The starting design is a 70-residue minibinder that lays its first and third helices against a bacterial guanosine-3',5'-bis(diphosphate) 3'-pyrophosphohydrolase. Helix 1 mainly follows a loop of the target, while helix 3 rests largely on the target helix just after that loop.

Target sequence: MNLERAIEIAQEAHKGVKDRGGHDYINHPIRVMHAMSNDQEKIVAILHDVVEDSDWTFERLKEEGFEDSVIESLRCVTKYSEEEDYQEFIKRAATNKIATKVKMADIEDNLDLSRLGTLTEKDLTRIEKYKKALKYLKAL

Starting binder: GERARLRREFRGFQREHARLSRQYAYFQRQKGLDRAATENSPEYQRYMRETGRFLAALDEFVDRWSAVFN

Backbone model:
Amino acid sequence: MNLERAIEIAQEAHKGVKDRGGHDYINHPIRVMHAMSNDQEKIVAILHDVVEDSDWTFERLKEEGFEDSVIESLRCVTKYSEEEDYQEFIKRAATNKIATKVKMADIEDNLDLSRLGTLTEKDLTRIEKYKKALKYLKAL
Amino acid sequence: GERARLRREFRGFQREHARLSRQYAYFQRQKGLDRAATENSPEYQRYMRETGRFLAALDEFVDRWSAVFN
């Protein structure tokens, strides 16, 4: 279990997926990873969307040899379902130091709207939601 | 009134965003050719400052928008 393997998994999980601006989706978790300070944080950052966006599971990640602490941080930064309340999700991420740091960087990356093709009124609502979450996480 | 002025201002943000998105695509291509030369260029540094100012202005605008439309 190491950072190189985590990157391989993320690259495979996000293969062929594009972001809203038509760029390779893998670039998002790579940017979040580069905002981190150590390998454990980088592993959580690069994998943070893998379970949510692919067929990978926390059980498969554990079978790959990732530490229980990494899996715990991933659970805290992965939404349970589309029905999970966003504020409750942010509070759950806040219970874990690595998950907090990763979620803050994730939100900051999502707020760089220059990478999007079109700015819409729905984006104004997303920005408000993200700003509230980021303010909450920064105040901890 | 106030809603119409906010919608007019939002269209201005949409125009500036479209301009910055085209610049993003341009600089991504230039970085693919020579990353160091692109990132050290005055044009890229201006683009980065312009993007920073745009995002700060948009952040403040969202507060004004939400106060009226939410």
């Amino acid at each position: 279990m190491n950072l190189e393997r985590a990157i391989e998994i993320a690259q495979e999980a996000h293969k062929g997926v594009k972001d809203r601006g038509g760029h390779d989706y893998i670039n998002h978790p790579i940017r979040v990873m580069h905002a981190m300070s150590n390998d454990q944080e980088k592993i959580v950052a690069i994998l943070h969307d893998v379970v949510e966006d692919s067929d990978w599971t926390f059980e498969r990640l554990k079978e790959e040899g990732f530490e229980d602490s990494v899996i715990e941080s991933l659970r805290c930064v992965t939404k349970y379902s589309e029905e999970e309340d966003y504020q409750e999700f942010i509070k759950r991420a806040a219970t874990n130091k690595i998950a907090t740091k990763v979620k803050m960087a994730d939100i900051e990356d999502n707020l760089d709207l220059s990478r999007l093709g079109t700015l819409t009124e729905k984006d104004l609502t997303r920005i408000e939601k993200y700003k509230k979450a980021l303010k909450y996480l920064k105040a901890l | 009134g106030e809603r119409a002025r906010l919608r007019r201002e939002f269209r201005g943000f949409q125009r500036e965003h479209a301009r910055l998105s085209r610049q993003y695509a341009y600089f991504q291509r230039q970085k693919g050719l020579d990353r160091a030369a692109t990132e050290n260029s005055p044009e890229y540094q201006r683009y980065m400052r312009e993007t920073g100012r745009f995002l700060a202005a948009l952040d403040e605008f969202v507060d004004r928008w939400s106060a009226v439309f939410n």

Residues numbered above 100 all belong to the target. On binder helix 1, Gln14, His17 and Ser21 hydrogen-bond to the loop's backbone between Leu113 and Leu119, and Phe10 sits where loop meets helix. On helix 3, Leu58, Phe61, Val62 and Trp65 cover a nonpolar patch formed by the target's Leu119, Leu124 and Ile127, while polar side chains reach Glu128 and Lys131.

All structures and binding effects here are computed, and none has been tested by experiment. Each candidate is built from the best design so far, the incumbent, and compared with it.

What happens on changing aspartate 59 to glutamate and phenylalanine 61 to aspartate? Predicted binding is greatly reduced. On helix 3, Asp59 forms a salt bridge with the target's Lys131, and Phe61 rests on Leu124. The candidate cannot be placed reliably, so its contacts are unknown. Putting a charge beside a leucine is a plausible cost, but the two replacements cannot be separated.

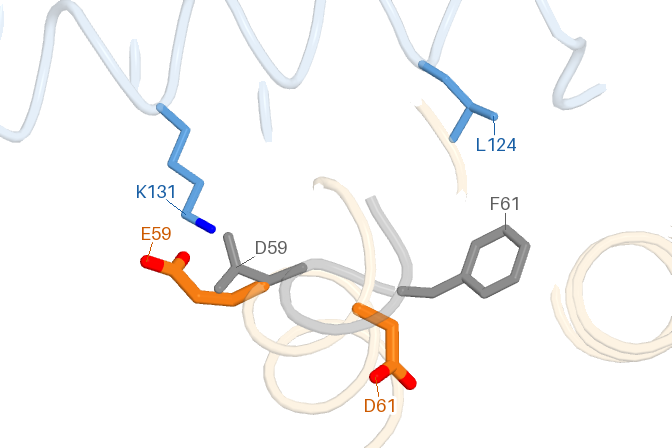
Aspartate 59 to glutamate and phenylalanine 61 to aspartate, with old side chains gray, new ones orange, and the target's Leu124 and Lys131 blue. The close-ups each come from a single predicted structure, whose polar contacts are dashed; the text follows the consensus of the predictions, so the two can differ.

How does phenylalanine 10 to leucine fare? This candidate is predicted to bind more weakly. The ring spans the target's Leu119, Thr120, Glu121 and Leu124, whereas leucine reaches only Leu124. A new salt bridge from binder Arg7 to Glu121 does not make up the difference, suggesting that this position needs breadth as well as nonpolar character.

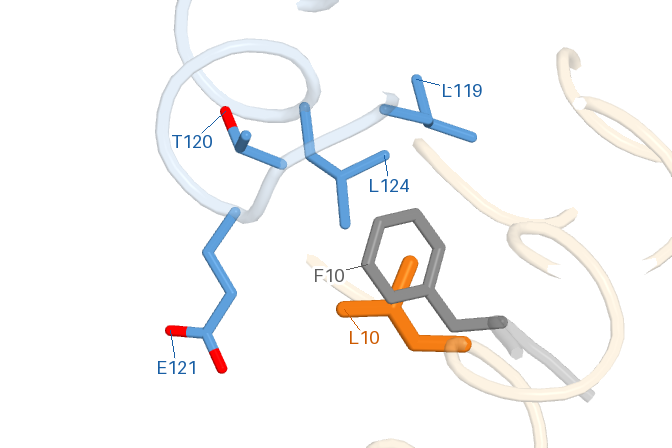
Phenylalanine 10 to leucine, beside target Leu119, Thr120, Glu121 and Leu124.

What about histidine 17 to glutamine together with aspartate 59 to tryptophan? Predicted binding is improved, and both replacements pass into the new incumbent. Gln17 keeps histidine's hydrogen bond to the target's Leu113 backbone and adds one to Gly117, although it packs less widely. Trp59 gives up the salt bridge but retains the packing and backbone hydrogen bond with Lys131, and its large ring also reaches Leu111 and Leu134. Either replacement, or both, could supply the gain.

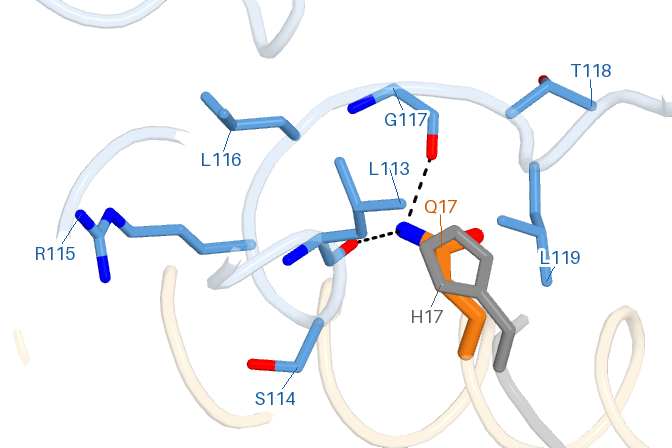
Histidine 17 to glutamine, along the target loop from Leu113 to Leu119.

What does glutamine 14 to leucine do? The calculation disfavors it. Both side chains lie against the target's Leu119, but leucine has no amide to hydrogen-bond with that residue's backbone. Binder Gln17 picks up a bond there while losing its own to Leu113, so the loop appears less fully held.

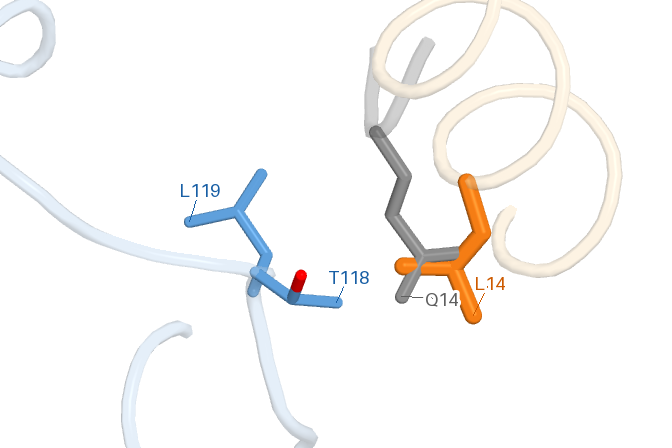
Glutamine 14 to leucine, near target Thr118 and Leu119.

How do threonine 51 to serine and leucine 55 to tyrosine work out together? Predicted binding is reduced. On helix 3, Thr51 only grazes the target, and serine makes no lasting contact. Tyr55 exchanges leucine's contact with Asp112 for packing on Leu113 and hydrogen bonds to the Leu113 and Ser114 backbone. Binder Gln17 and Ser21 lose bonds to those same residues, so tyrosine may be competing with helix 1, though its effect is not isolated.

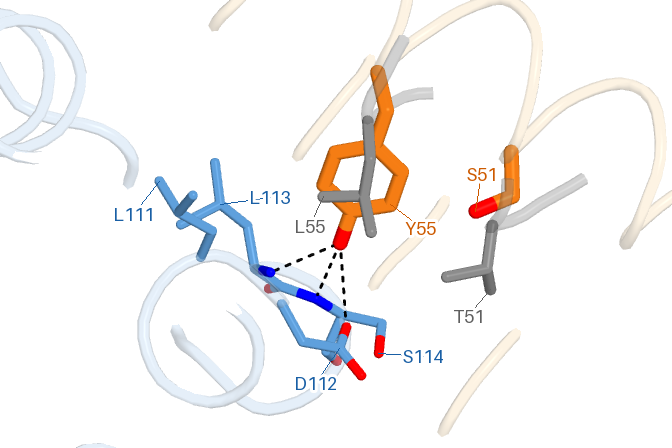
Leucine 55 to tyrosine and threonine 51 to serine, with target Leu111 through Ser114.

What comes of changing phenylalanine 54 to tyrosine? The candidate is predicted to bind more tightly and becomes the incumbent. Its own contacts do not explain why: Phe54, on helix 3, leans on the target's Ser114, while tyrosine merely brushes Ser114 and Leu119. The benefit may be indirect, since binder Gln17 now packs against Leu113, and Ser21 gains contact with Arg115 and a hydrogen bond to the Ser114 backbone.

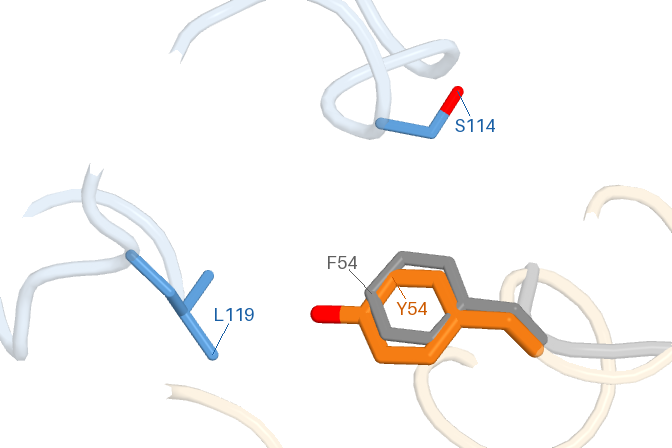
Phenylalanine 54 to tyrosine, near target Ser114 and Leu119.

How is leucine 58 to phenylalanine received? It is strongly disfavored by the calculation. Leucine fits against the target's Leu119 and Ile127, and the ring additionally touches Leu113 and Leu124. Meanwhile binder Gln17, Leu20 and Ser21 each lose an interaction with Ser114. The extra bulk probably disturbs how helix 1 meets the loop.

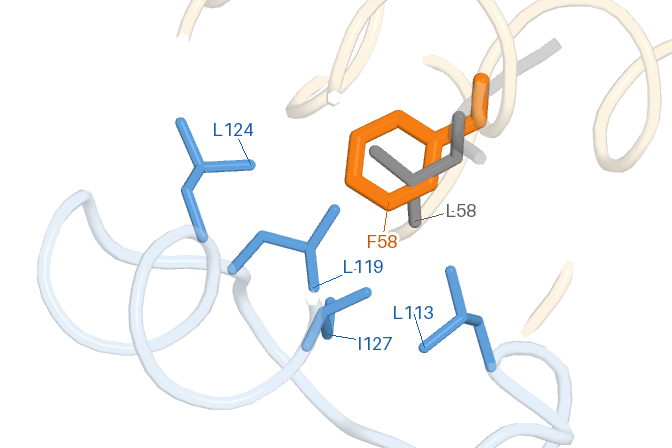
Leucine 58 to phenylalanine, among target Leu113, Leu119, Leu124 and Ile127.

What follows from leucine 20 to tyrosine plus leucine 55 to valine? The pair is predicted to bind more weakly. Leu20 on helix 1 touches the target's Ser114, and Leu55 touches Asp112, but neither successor holds a steady contact. Valine may be too short and tyrosine awkwardly large, though this candidate cannot apportion the loss.

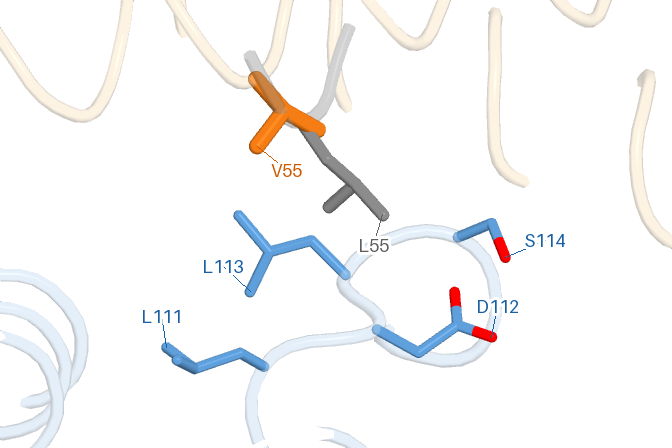
Leucine 55 to valine, beside target Leu111 through Ser114.

And phenylalanine 10 to proline? Predicted binding falls sharply, and no dependable model of the complex emerges. Proline removes the ring that bridges the target's loop and helix. It also lacks the backbone hydrogen that helices rely on, so it may distort helix 1.

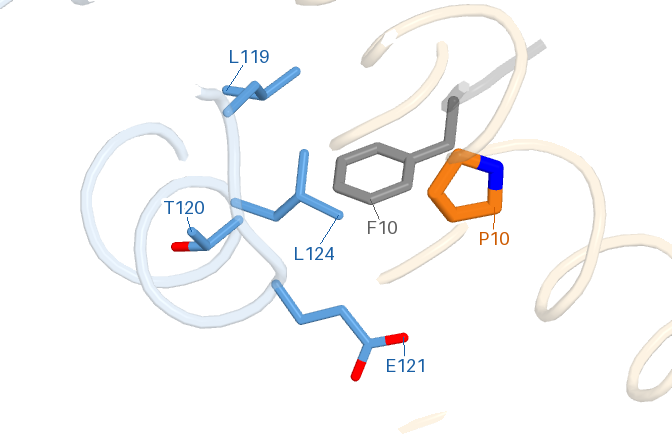
Phenylalanine 10 to proline, with target Leu119, Thr120, Glu121 and Leu124.

What is the effect of valine 62 to tryptophan? The candidate is predicted to bind much more weakly. Both residues contact the target's Leu124 and Ile127, with tryptophan touching Lys131 in place of Glu128. Over on helix 1, Ser21 loses hydrogen bonds to the Ser114 and Leu116 backbone. A large ring in a valine-sized space may shift the whole binder.

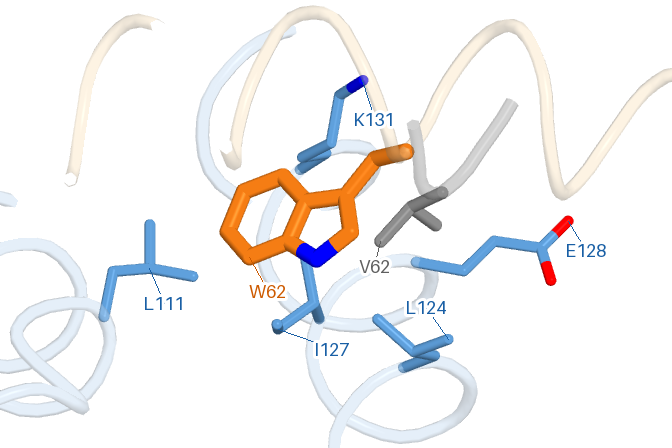
Valine 62 to tryptophan, among target Leu111, Leu124, Ile127, Glu128 and Lys131.

Where do threonine 51 to isoleucine and tryptophan 65 to lysine lead? Predicted binding is reduced. Ile51 makes firmer contact with the target's Ser114. Lys65 keeps tryptophan's contact with Leu124 but loses Glu121, forming no salt bridge despite the opposite charges, and binder Phe61 comes away from Leu124. Thinner cover over that leucine is a possible cause, though the replacements are tested only together.

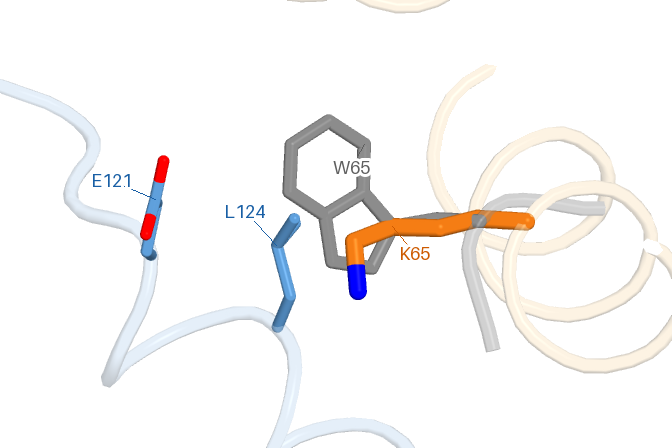
Tryptophan 65 to lysine, beside target Glu121 and Leu124.

How does leucine 20 to phenylalanine compare? The calculation disfavors it. The ring touches the target's Ser114 just as leucine does and finds no new partner. Nearby contacts are both gained and lost, with binder Ser21 leaving Arg115, and they offer no clear explanation.

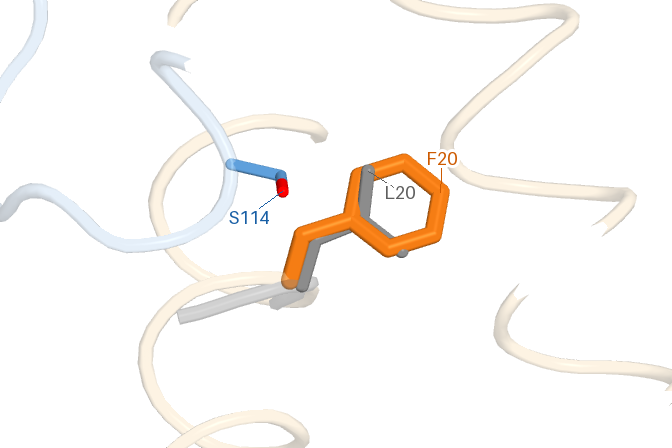
Leucine 20 to phenylalanine, next to target Ser114.

What about leucine 20 to tyrosine on its own? It is predicted to bind more weakly. Tyrosine here retains the contact with target Ser114, but binder Ser21 again leaves Arg115, and Asn70 loses its hydrogen bond to Glu128. Together with phenylalanine, this suggests that aromatic rings suit the position less well than leucine.

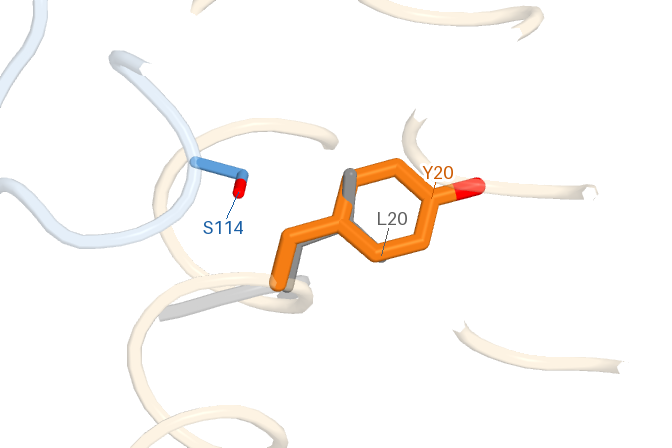
Leucine 20 to tyrosine, next to target Ser114.

What results from glutamine 17 to threonine with serine 66 to tyrosine? Predicted binding is reduced. Threonine touches the target's Thr118 and Leu119 but makes neither of glutamine's bonds to the loop backbone. On helix 3, Tyr66 lies against Glu128 instead of hydrogen-bonding to it, and Asn70 also loses its bond there. Both sites trade polar pairing for simple packing, and either could be responsible.

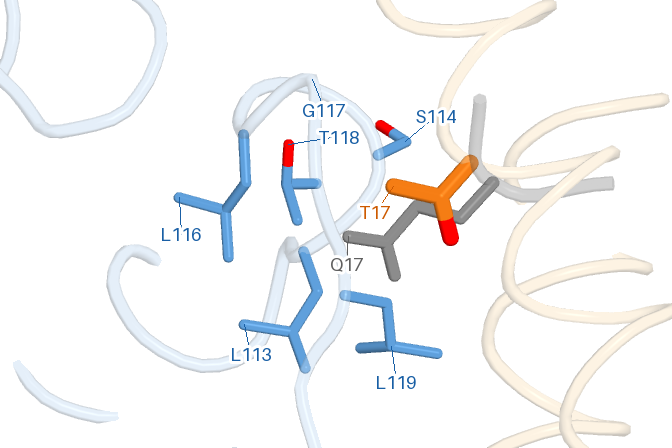
Glutamine 17 to threonine, with target Leu113, Gly117, Thr118 and Leu119.

How does glutamine 17 to asparagine fare? Predicted binding is essentially unchanged, and the incumbent stays. The shorter side chain no longer packs against the target's Leu113 and Ser114, yet it still hydrogen-bonds to the Leu113 and Gly117 backbone. The amide therefore seems to matter more than the exact length.

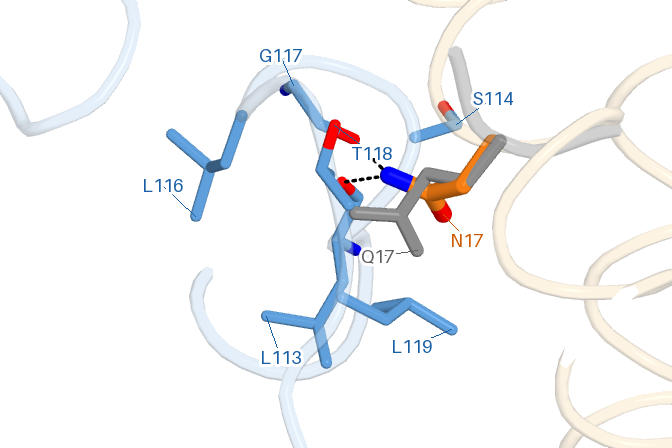
Glutamine 17 to asparagine, with target Leu113, Ser114, Gly117 and Leu119.

What happens with phenylalanine 10 to arginine and glutamine 14 to phenylalanine? The pair is heavily disfavored by the calculation. Arg10 takes over the bond that Gln14 makes to the target's Leu119 backbone, but packs only against Leu124. Phe14 touches Thr118 instead of Leu119. Neither position now covers Leu119, which may explain why swapping the polar and aromatic roles costs so much.

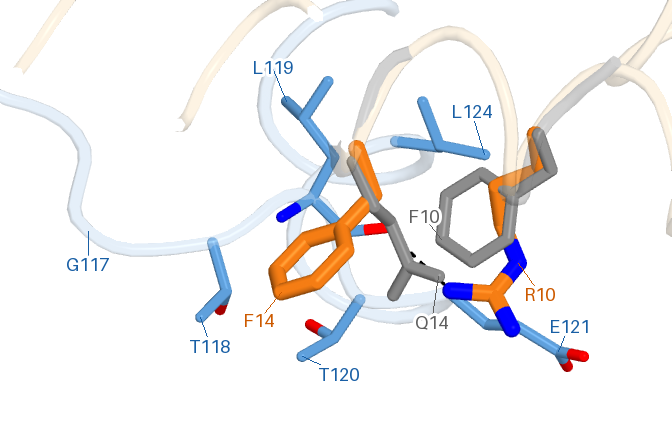
Phenylalanine 10 to arginine and glutamine 14 to phenylalanine, near target Gly117 through Glu121 and Leu124.

The best design overall carries histidine 17 to glutamine, phenylalanine 54 to tyrosine and aspartate 59 to tryptophan. It is predicted to bind far more tightly than the start, and its interface is modeled with confidence.

Final binder: GERARLRREFRGFQREQARLSRQYAYFQRQKGLDRAATENSPEYQRYMRETGRYLAALWEFVDRWSAVFN

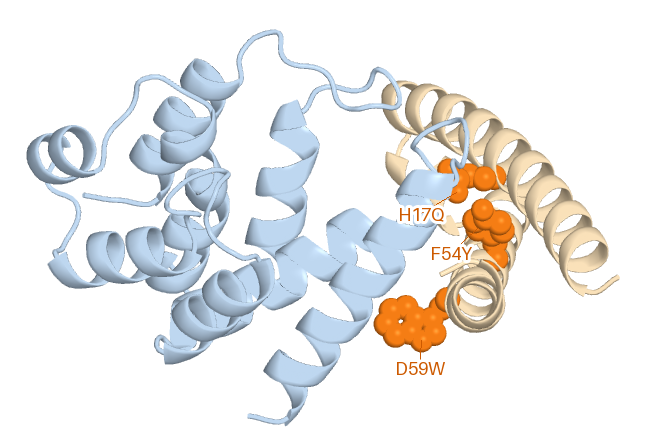
The final complex, with the target pale blue, the binder pale orange and side chains that differ from the start as orange spheres.

Along the target's loop, the predictions favor polar side chains that pair with exposed backbone: glutamine at binder position 14 and an amide at 17, supported by Ser21. Beside them, the preferred residues are a broad phenylalanine at 10, leucine over an aromatic at 20, and tyrosine over phenylalanine at 54.

Against the target's nonpolar patch, the predictions favor matching size: compact Leu58 and Val62, with aromatic Phe61 and Trp65 covering Leu124 and Trp59 lying on Leu111 and Lys131. The evidence for these three aromatics comes only from paired replacements. Binder Asp63 adds a salt bridge to Lys131, and Ser66 and Asn70 hydrogen-bond to Glu128.

The calculations argue against large rings at 58 or 62, against losing the ring at 10 and, less certainly, against charges at 61 or 65. They also suggest that extra contacts on helix 3 are a poor trade when helix 1 loses hydrogen bonds to the loop in return.